Biochemist: The target is a zebrafish D-galactoside-specific lectin, isoform X1, or possibly one domain of it, and the binder is a 64-residue miniprotein.

Target sequence: MLLNFGLLISYVPDDYNLMFAKTVVICEGHLGVVKCGPMSGIVIFDANYGRTDNTTCLRRPHRRHLNTNCTSPNTLDIVTKSCAGRHCILAASNDVFSDPCIGTRKYLKVVFGCAGYDR

Starting binder: NNDDFEYFFMSLEEFLKIIDELMKSGNSKEVLKDLPFFKKMTKSQQELFIEFFEEAVEKFKKKQ

Predicted starting complex, target first:
Amino acid sequence: MLLNFGLLISYVPDDYNLMFAKTVVICEGHLGVVKCGPMSGIVIFDANYGRTDNTTCLRRPHRRHLNTNCTSPNTLDIVTKSCAGRHCILAASNDVFSDPCIGTRKYLKVVFGCAGYDR
Amino acid sequence: NNDDFEYFFMSLEEFLKIIDELMKSGNSKEVLKDLPFFKKMTKSQQELFIEFFEEAVEKFKKKQ
Repeated sequence: MLLNFGLLISYVPDDYNLMFAKTVVICEGHLGVVKCGPMSGIVIFDANYGRTDNTTCLRRPHRRHLNTNCTSPNTLDIVTKSCAGRHCILAASNDVFSDPCIGTRKYLKVVFGCAGYDR
Repeated sequence: NNDDFEYFFMSLEEFLKIIDELMKSGNSKEVLKDLPFFKKMTKSQQELFIEFFEEAVEKFKKKQ
């Protein structure tokens, strides 16, 4: 189990006592599984499978062109459905999201939080 | 780790290898607990790992 390209990029939550937002990045070819604590559900705020920068999930700087305007239709919907159960399954693959940009190394970026279970 | 969530991740290649092994075995928990990295997980990570793979292998069995 490696934490190389799937590193969690965390930032300060909006509300310490109720919920905080986290960003998780899963590099193409990897899967992540996430579960909120007891009595909490997963809330997806944003998601994209593709590439919107020129650094994430790259081993070395590149001199060649990268498609940094690469988005996959329905990423948010697919991720929301995959995270509706007891745990959230985040598989960064073309088989799940379709290939939005052939030849560009991609990643799944998800912004989520945990919210209390009274719904 | 006080943010009220647990997680793990792995390559899809490793995931599929574990699924393949589970489909050959009648005792999924025993197979999962014998994986070298399982013992390095926290208890809550171990519980999530087992829960996920037990559910995942059942989905693969339905595809057959």

Where do they meet?

Structural biologist: Mainly along the target strand running from G29 to K35, which pairs with the binder's strand 1 through backbone hydrogen bonds. Binder helices 1 and 3 cover target L31 and V33, while target K22 and F112 lie toward one end of the site. All structures and outcomes here are computed, with each sequence change judged from a predicted interface, not measured.

Biochemist: What does the binder substitution L12R do?

Structural biologist: L12, in helix 1, rests against target G29, H30 and L31, with a backbone hydrogen bond to G29. The modelled interaction gets much weaker, and the binder cannot be placed reliably. Arginine's long, positively charged side chain may fit poorly here.

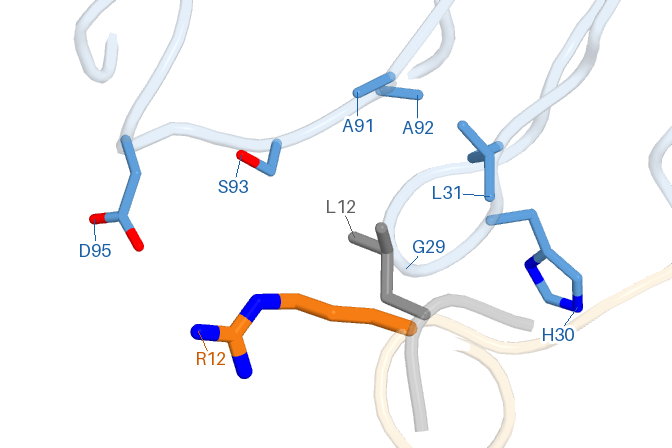
L12R laid onto the earlier pose near target G29, H30 and L31, with the old side chain gray, the new one orange and target residues blue. In every panel, a dashed line is a polar contact in that particular model; the description keeps to bonds found in a majority of the models.

Biochemist: What about E6D, Y7Q, F8T and F9M together?

Structural biologist: All are in strand 1. E6 and F8 pair with the backbone of target K35 and V33, F8 also contacts V33, Y7 lies against V34, and F9 grazes L31 and G32. The predicted interaction weakens sharply, leaving no dependable binding mode. Losing aromatic surface could explain it, but no single substitution can be blamed.

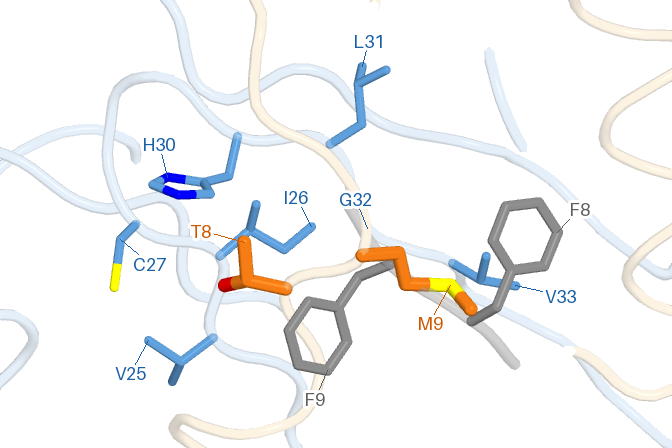
F9M and F8T near target L31, G32 and V33.

Biochemist: And F8W, F9Y, F15Y and E55R?

Structural biologist: F8 and F9 are still as they started. F15, in helix 1, touches target L31, and E55, in helix 3, brushes R86 and H87. This design has a far weaker modelled interaction and an uncertain position. Larger rings might crowd the interface, or arginine might repel target R86; these effects cannot be separated.

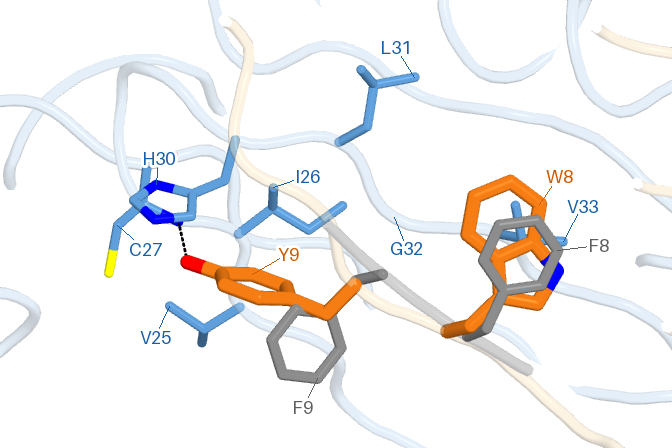
F9Y and F8W near target L31, G32 and V33.

Biochemist: How does L48Q fare?

Structural biologist: L48 reaches from helix 3 to target V33, K35 and H87. Glutamine weakens the modelled interaction greatly, and no trustworthy arrangement emerges. A polar amide is probably a poor cover for the hydrophobic V33.

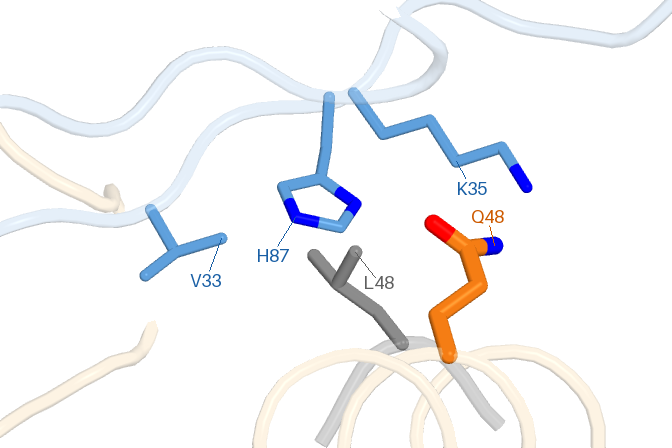
L48Q laid onto the earlier pose beside target V33, K35 and H87.

Biochemist: What happens with F37W?

Structural biologist: Binder F37 sits in a loop, without steady target contact. The modelled interaction becomes much weaker, with no reliable placement. The contacts don't explain this, though tryptophan might disturb the binder's own fold.

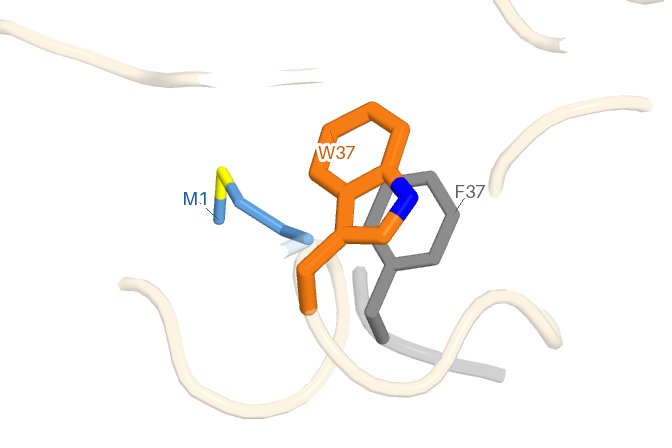
F37W laid onto the earlier pose, with target M1.

Biochemist: And F5Q?

Structural biologist: F5, in strand 1, lies against target K22, V34 and F112. The predicted interaction is far weaker. Glutamine still reaches K22 and F112, but presumably cannot match a flat ring against the lysine's hydrocarbon chain and the phenylalanine.

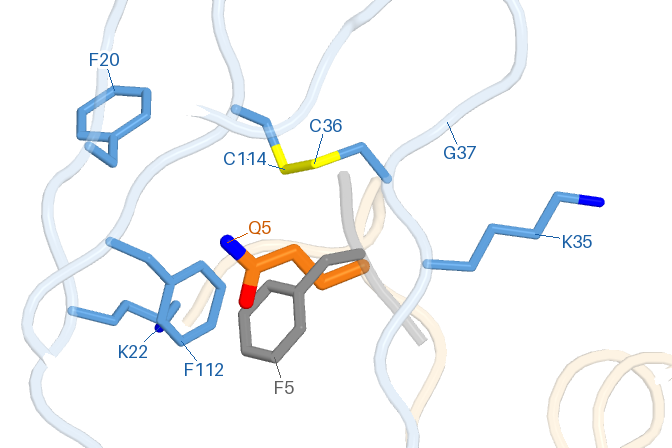
F5Q near target K22 and F112.

Biochemist: What does F9E do?

Structural biologist: F9 only skims target L31 and G32. With glutamate the modelled interaction gets stronger, and this design becomes the current lead. E9 lightly touches target V25 to C27 and H30 to G32. Binder Y7 adds contacts with V24 and G32, and binder D3 hydrogen-bonds to the K22 backbone. Removing a bulky, little-used ring may let the strand settle better.

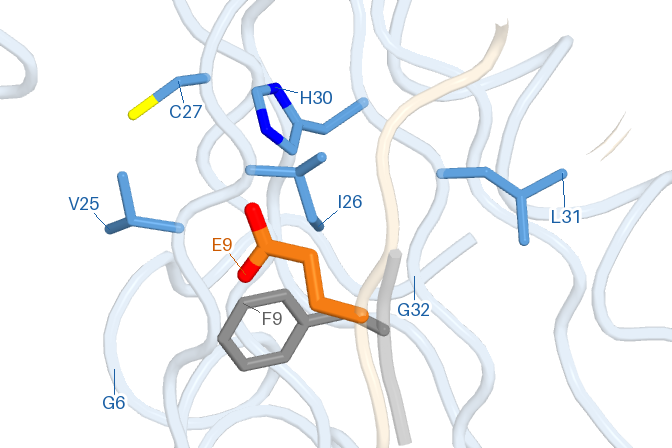
F9E near target I26, C27 and H30.

Biochemist: With E9 carried forward, what about E55D?

Structural biologist: E55 now just brushes target H87. The modelled interaction is essentially unchanged, so E55 stays. Aspartate forms a salt bridge with target R86, but such peripheral pairs may gain little in competition with water.

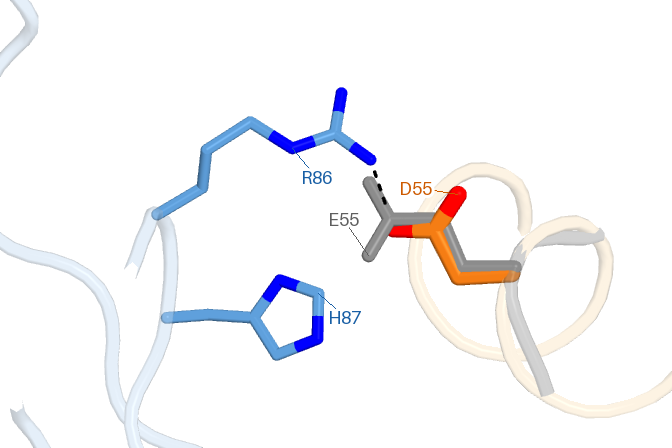
E55D beside target R86 and H87.

Biochemist: And F5Y, E6S, Y7F and M10I together?

Structural biologist: In the current lead, F5 touches target K22, V34 and F112, and Y7 touches V24 and G32 to V34. E6 and M10 pair with the backbone of K35 and L31. The modelled interaction strengthens, making this the current lead, with all four substitutions carried forward.

Y5 keeps K22 and F112, F7 reaches I26, and the backbone pairing holds, with I10 also nestling against L31. Binder E9 now hydrogen-bonds to target H30 and the C27 backbone, and binder D4 forms a salt bridge with K22, although the D3 bond to K22 and the L48 contact with H87 disappear. Branched isoleucine suits a strand and may help, but the credit belongs to the set.

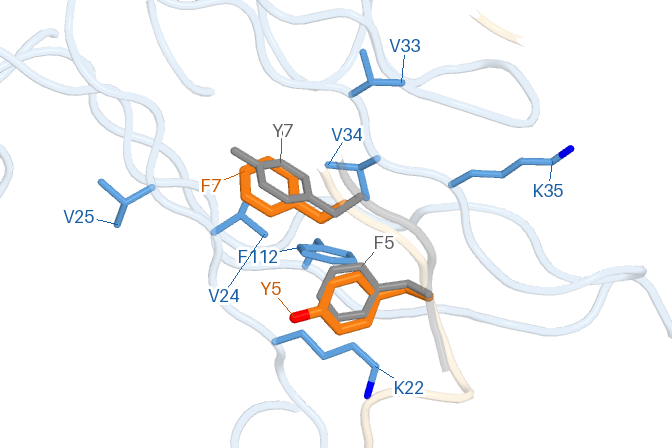
F5Y and Y7F near target K22, V24, V34 and F112.

Biochemist: What does L12R do in this background?

Structural biologist: L12 still rests on target G29, H30 and L31. Again the modelled interaction is much weaker. Arginine only grazes G29 and L31, and the backbone bond to G29 is gone. Binder S11 loses H30, F52 loses L31, and D4 loses its salt bridge, suggesting that the poor fit unsettles the wider interface.

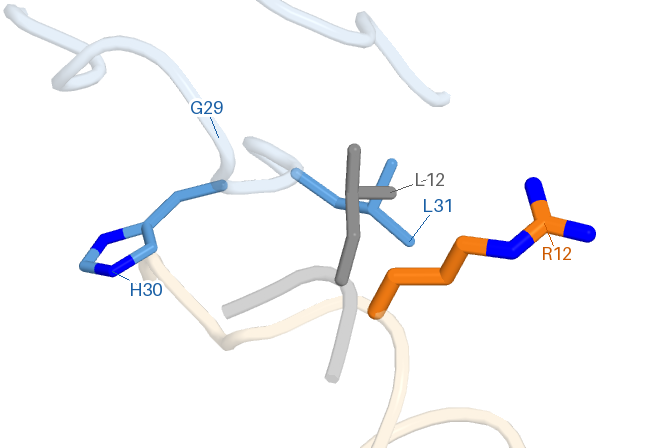
L12R beside target G29, H30 and L31.

Biochemist: And the reversal F7Y?

Structural biologist: F7 contacts target V24, I26, G32 and V34. The predicted interaction holds about level, and F7 stays. Tyrosine trades I26 for V33, and binder E9 loses its hydrogen bonds. Either ring seems to serve, and those bonds may contribute little.

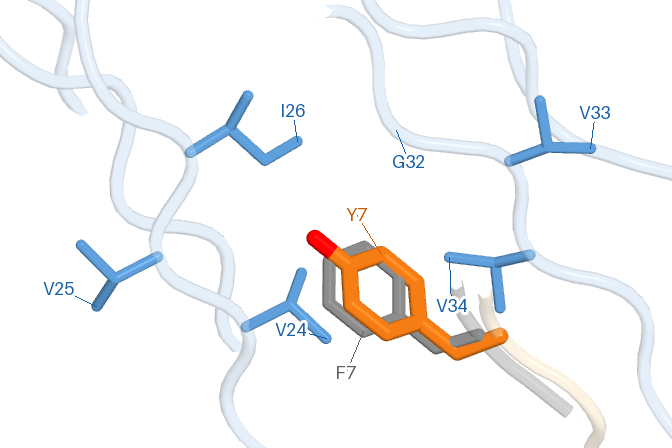
F7Y among target V24, I26, G32 and V34.

Biochemist: What about S11P?

Structural biologist: S11 ends strand 1, against target H30. There is no real change in the modelled interaction, so serine stays. Proline keeps that contact, and binder Y5 picks up target V24. Proline is probably tolerated because this position donates no backbone hydrogen bond to the target.

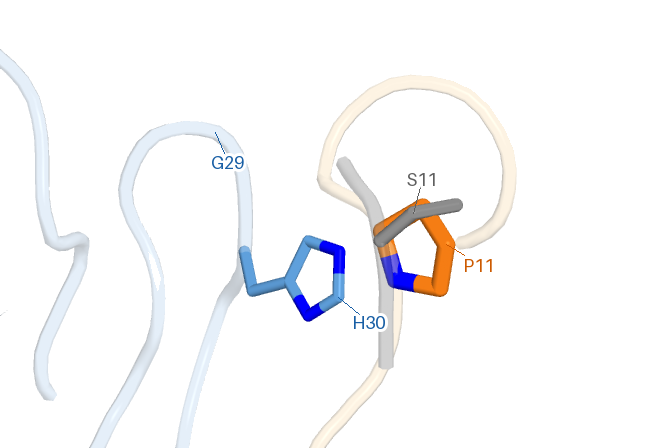
S11P beside target G29 and H30.

Biochemist: How do N1W, I10Y, S11N and F52M fare?

Structural biologist: N1, at the binder's tip, has no steady contact. I10 pairs with and touches target L31, S11 meets H30, and F52, in helix 3, covers L31, V33 and I89. The modelled interaction gets far weaker.

W1 finds a patch including target N17, F20 and F45, binder N2 gains hydrogen bonds, and N11 and M52 keep their predecessors' partners. However, Y10 retains only the backbone bond, L12 loses its packing with G29, and D4 its salt bridge. Added terminal contacts apparently cannot offset a poorer central fit, though the responsible substitution is unclear.

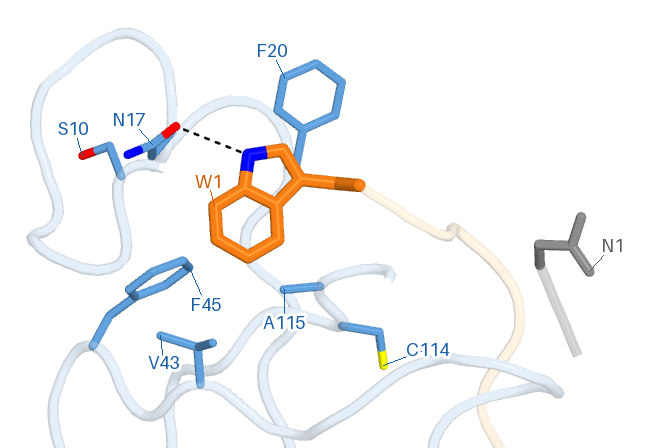
N1W near target N17, F20 and F45, with the old binder laid onto the new pose.

Biochemist: And D34K?

Structural biologist: Binder D34, in helix 2, makes no lasting target contact. The modelled interaction stays much the same, and the current lead stands. Lysine makes none either, which likely explains why reversing the charge matters so little.

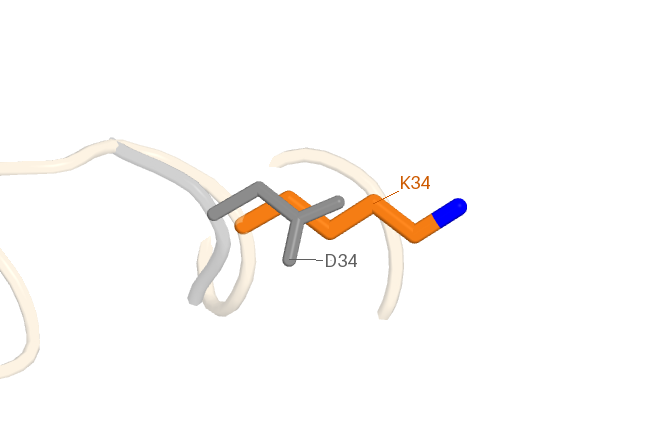
D34K, with no target residue close enough to draw.

Biochemist: What about E55L?

Structural biologist: E55 lightly touches target H87. Leucine leaves the predicted interaction about where it was and is not kept. It too only skims H87, so it probably buries little useful surface.

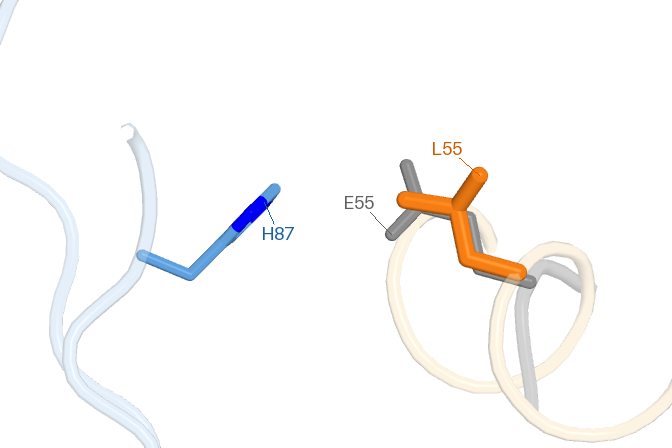
E55L beside target H87.

Biochemist: And N1Y, Y5F, E9A and F52Y?

Structural biologist: N1 is free, and Y5 touches target K22 and F112. E9 contacts I26 and hydrogen-bonds to C27 and H30, while F52 covers L31, V33 and I89. A much weaker modelled interaction results.

Y1 stays free and F5 keeps its partners, but A9 merely grazes L31 and G32. Y52 leaves L31 and hydrogen-bonds to H87, and binder D4 loses its salt bridge. Uncovering L31 or shortening residue 9 could contribute, but neither is isolated.

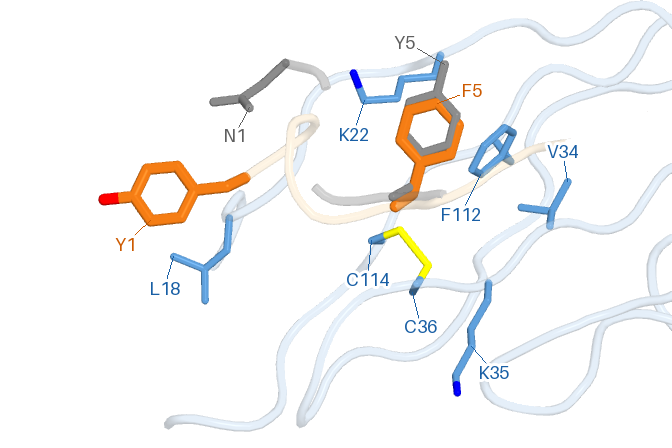
Y5F and N1Y, with target L18, K22 and F112.

Biochemist: What comes of N1K, S6Y, F8Y and L12T?

Structural biologist: N1 has no steady partner. S6, F8 and L12 pair with the backbone of target K35, V33 and G29; F8 also lies on V33, and L12 on G29 to L31. The modelled interaction weakens greatly.

The backbone bonds survive, K1 stays free, and Y6 adds packing with V33 and K35. But binder Y8 and L48 lose their packing with V33, and T12 gives up leucine's packing while adding a hydrogen bond to G29. The S11 contact and D4 salt bridge also go. Poorer hydrophobic coverage is a plausible cause, with no single culprit established.

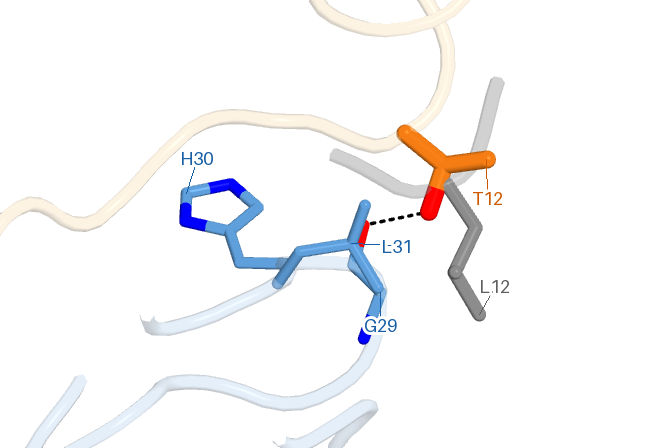
L12T beside target G29, H30 and L31.

Biochemist: And L12E?

Structural biologist: L12 has its usual partners, target G29, H30 and L31. The modelled interaction hardly shifts, and leucine stays. Glutamate keeps the backbone bond and lies against G29 and L31, although binder F52 loses L31. So a charge is acceptable here, and arginine's problem is more likely its length or positive sign.

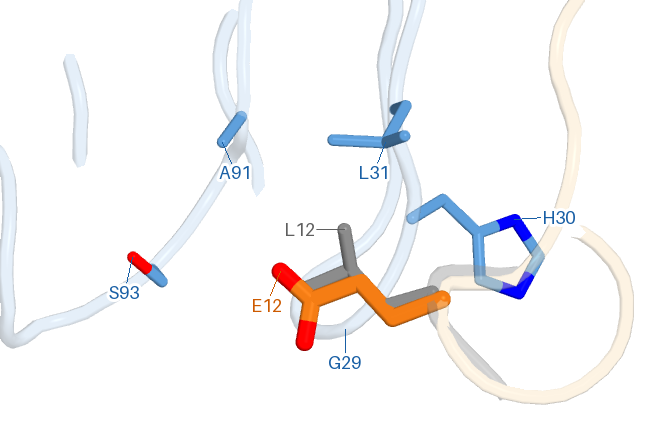
L12E beside target G29, H30 and L31.

Biochemist: Which design is best overall?

Structural biologist: The one carrying F5Y, E6S, Y7F, F9E and M10I. Its interface is confidently predicted, and its modelled interaction is stronger than the starting design's.

Final binder: NNDDYSFFEISLEEFLKIIDELMKSGNSKEVLKDLPFFKKMTKSQQELFIEFFEEAVEKFKKKQ

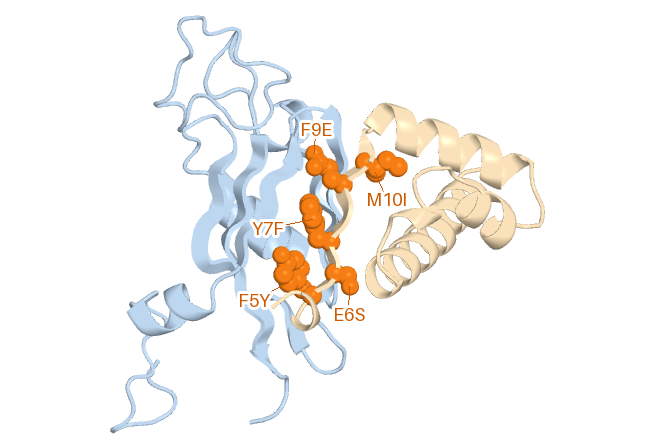
The final complex, with the target pale blue, the binder pale orange and side chains that differ from the start as orange spheres.

Biochemist: What does this target want from a binder?

Structural biologist: The predictions favor a strand whose residues 6, 8, 10 and 12 pair with the backbone of target K35, V33, L31 and G29. They favor an aromatic ring at binder position 5 against target K22 and F112, phenylalanine or tyrosine at 7 over V24 and V34, and glutamate over phenylalanine at 9, near H30.

Hydrophobic side chains cover target L31 and V33: binder F8, I10, F15, L48 and F52, although only L48 is changed on its own. Position 12 takes leucine or glutamate, 11 accepts proline, and 34 and 55 tolerate the changes tried.

The predictions argue against arginine at 12, glutamine at 5 or 48, and tryptophan at 37. They also suggest that extra peripheral contacts are no replacement for a well-paired, well-covered central strand.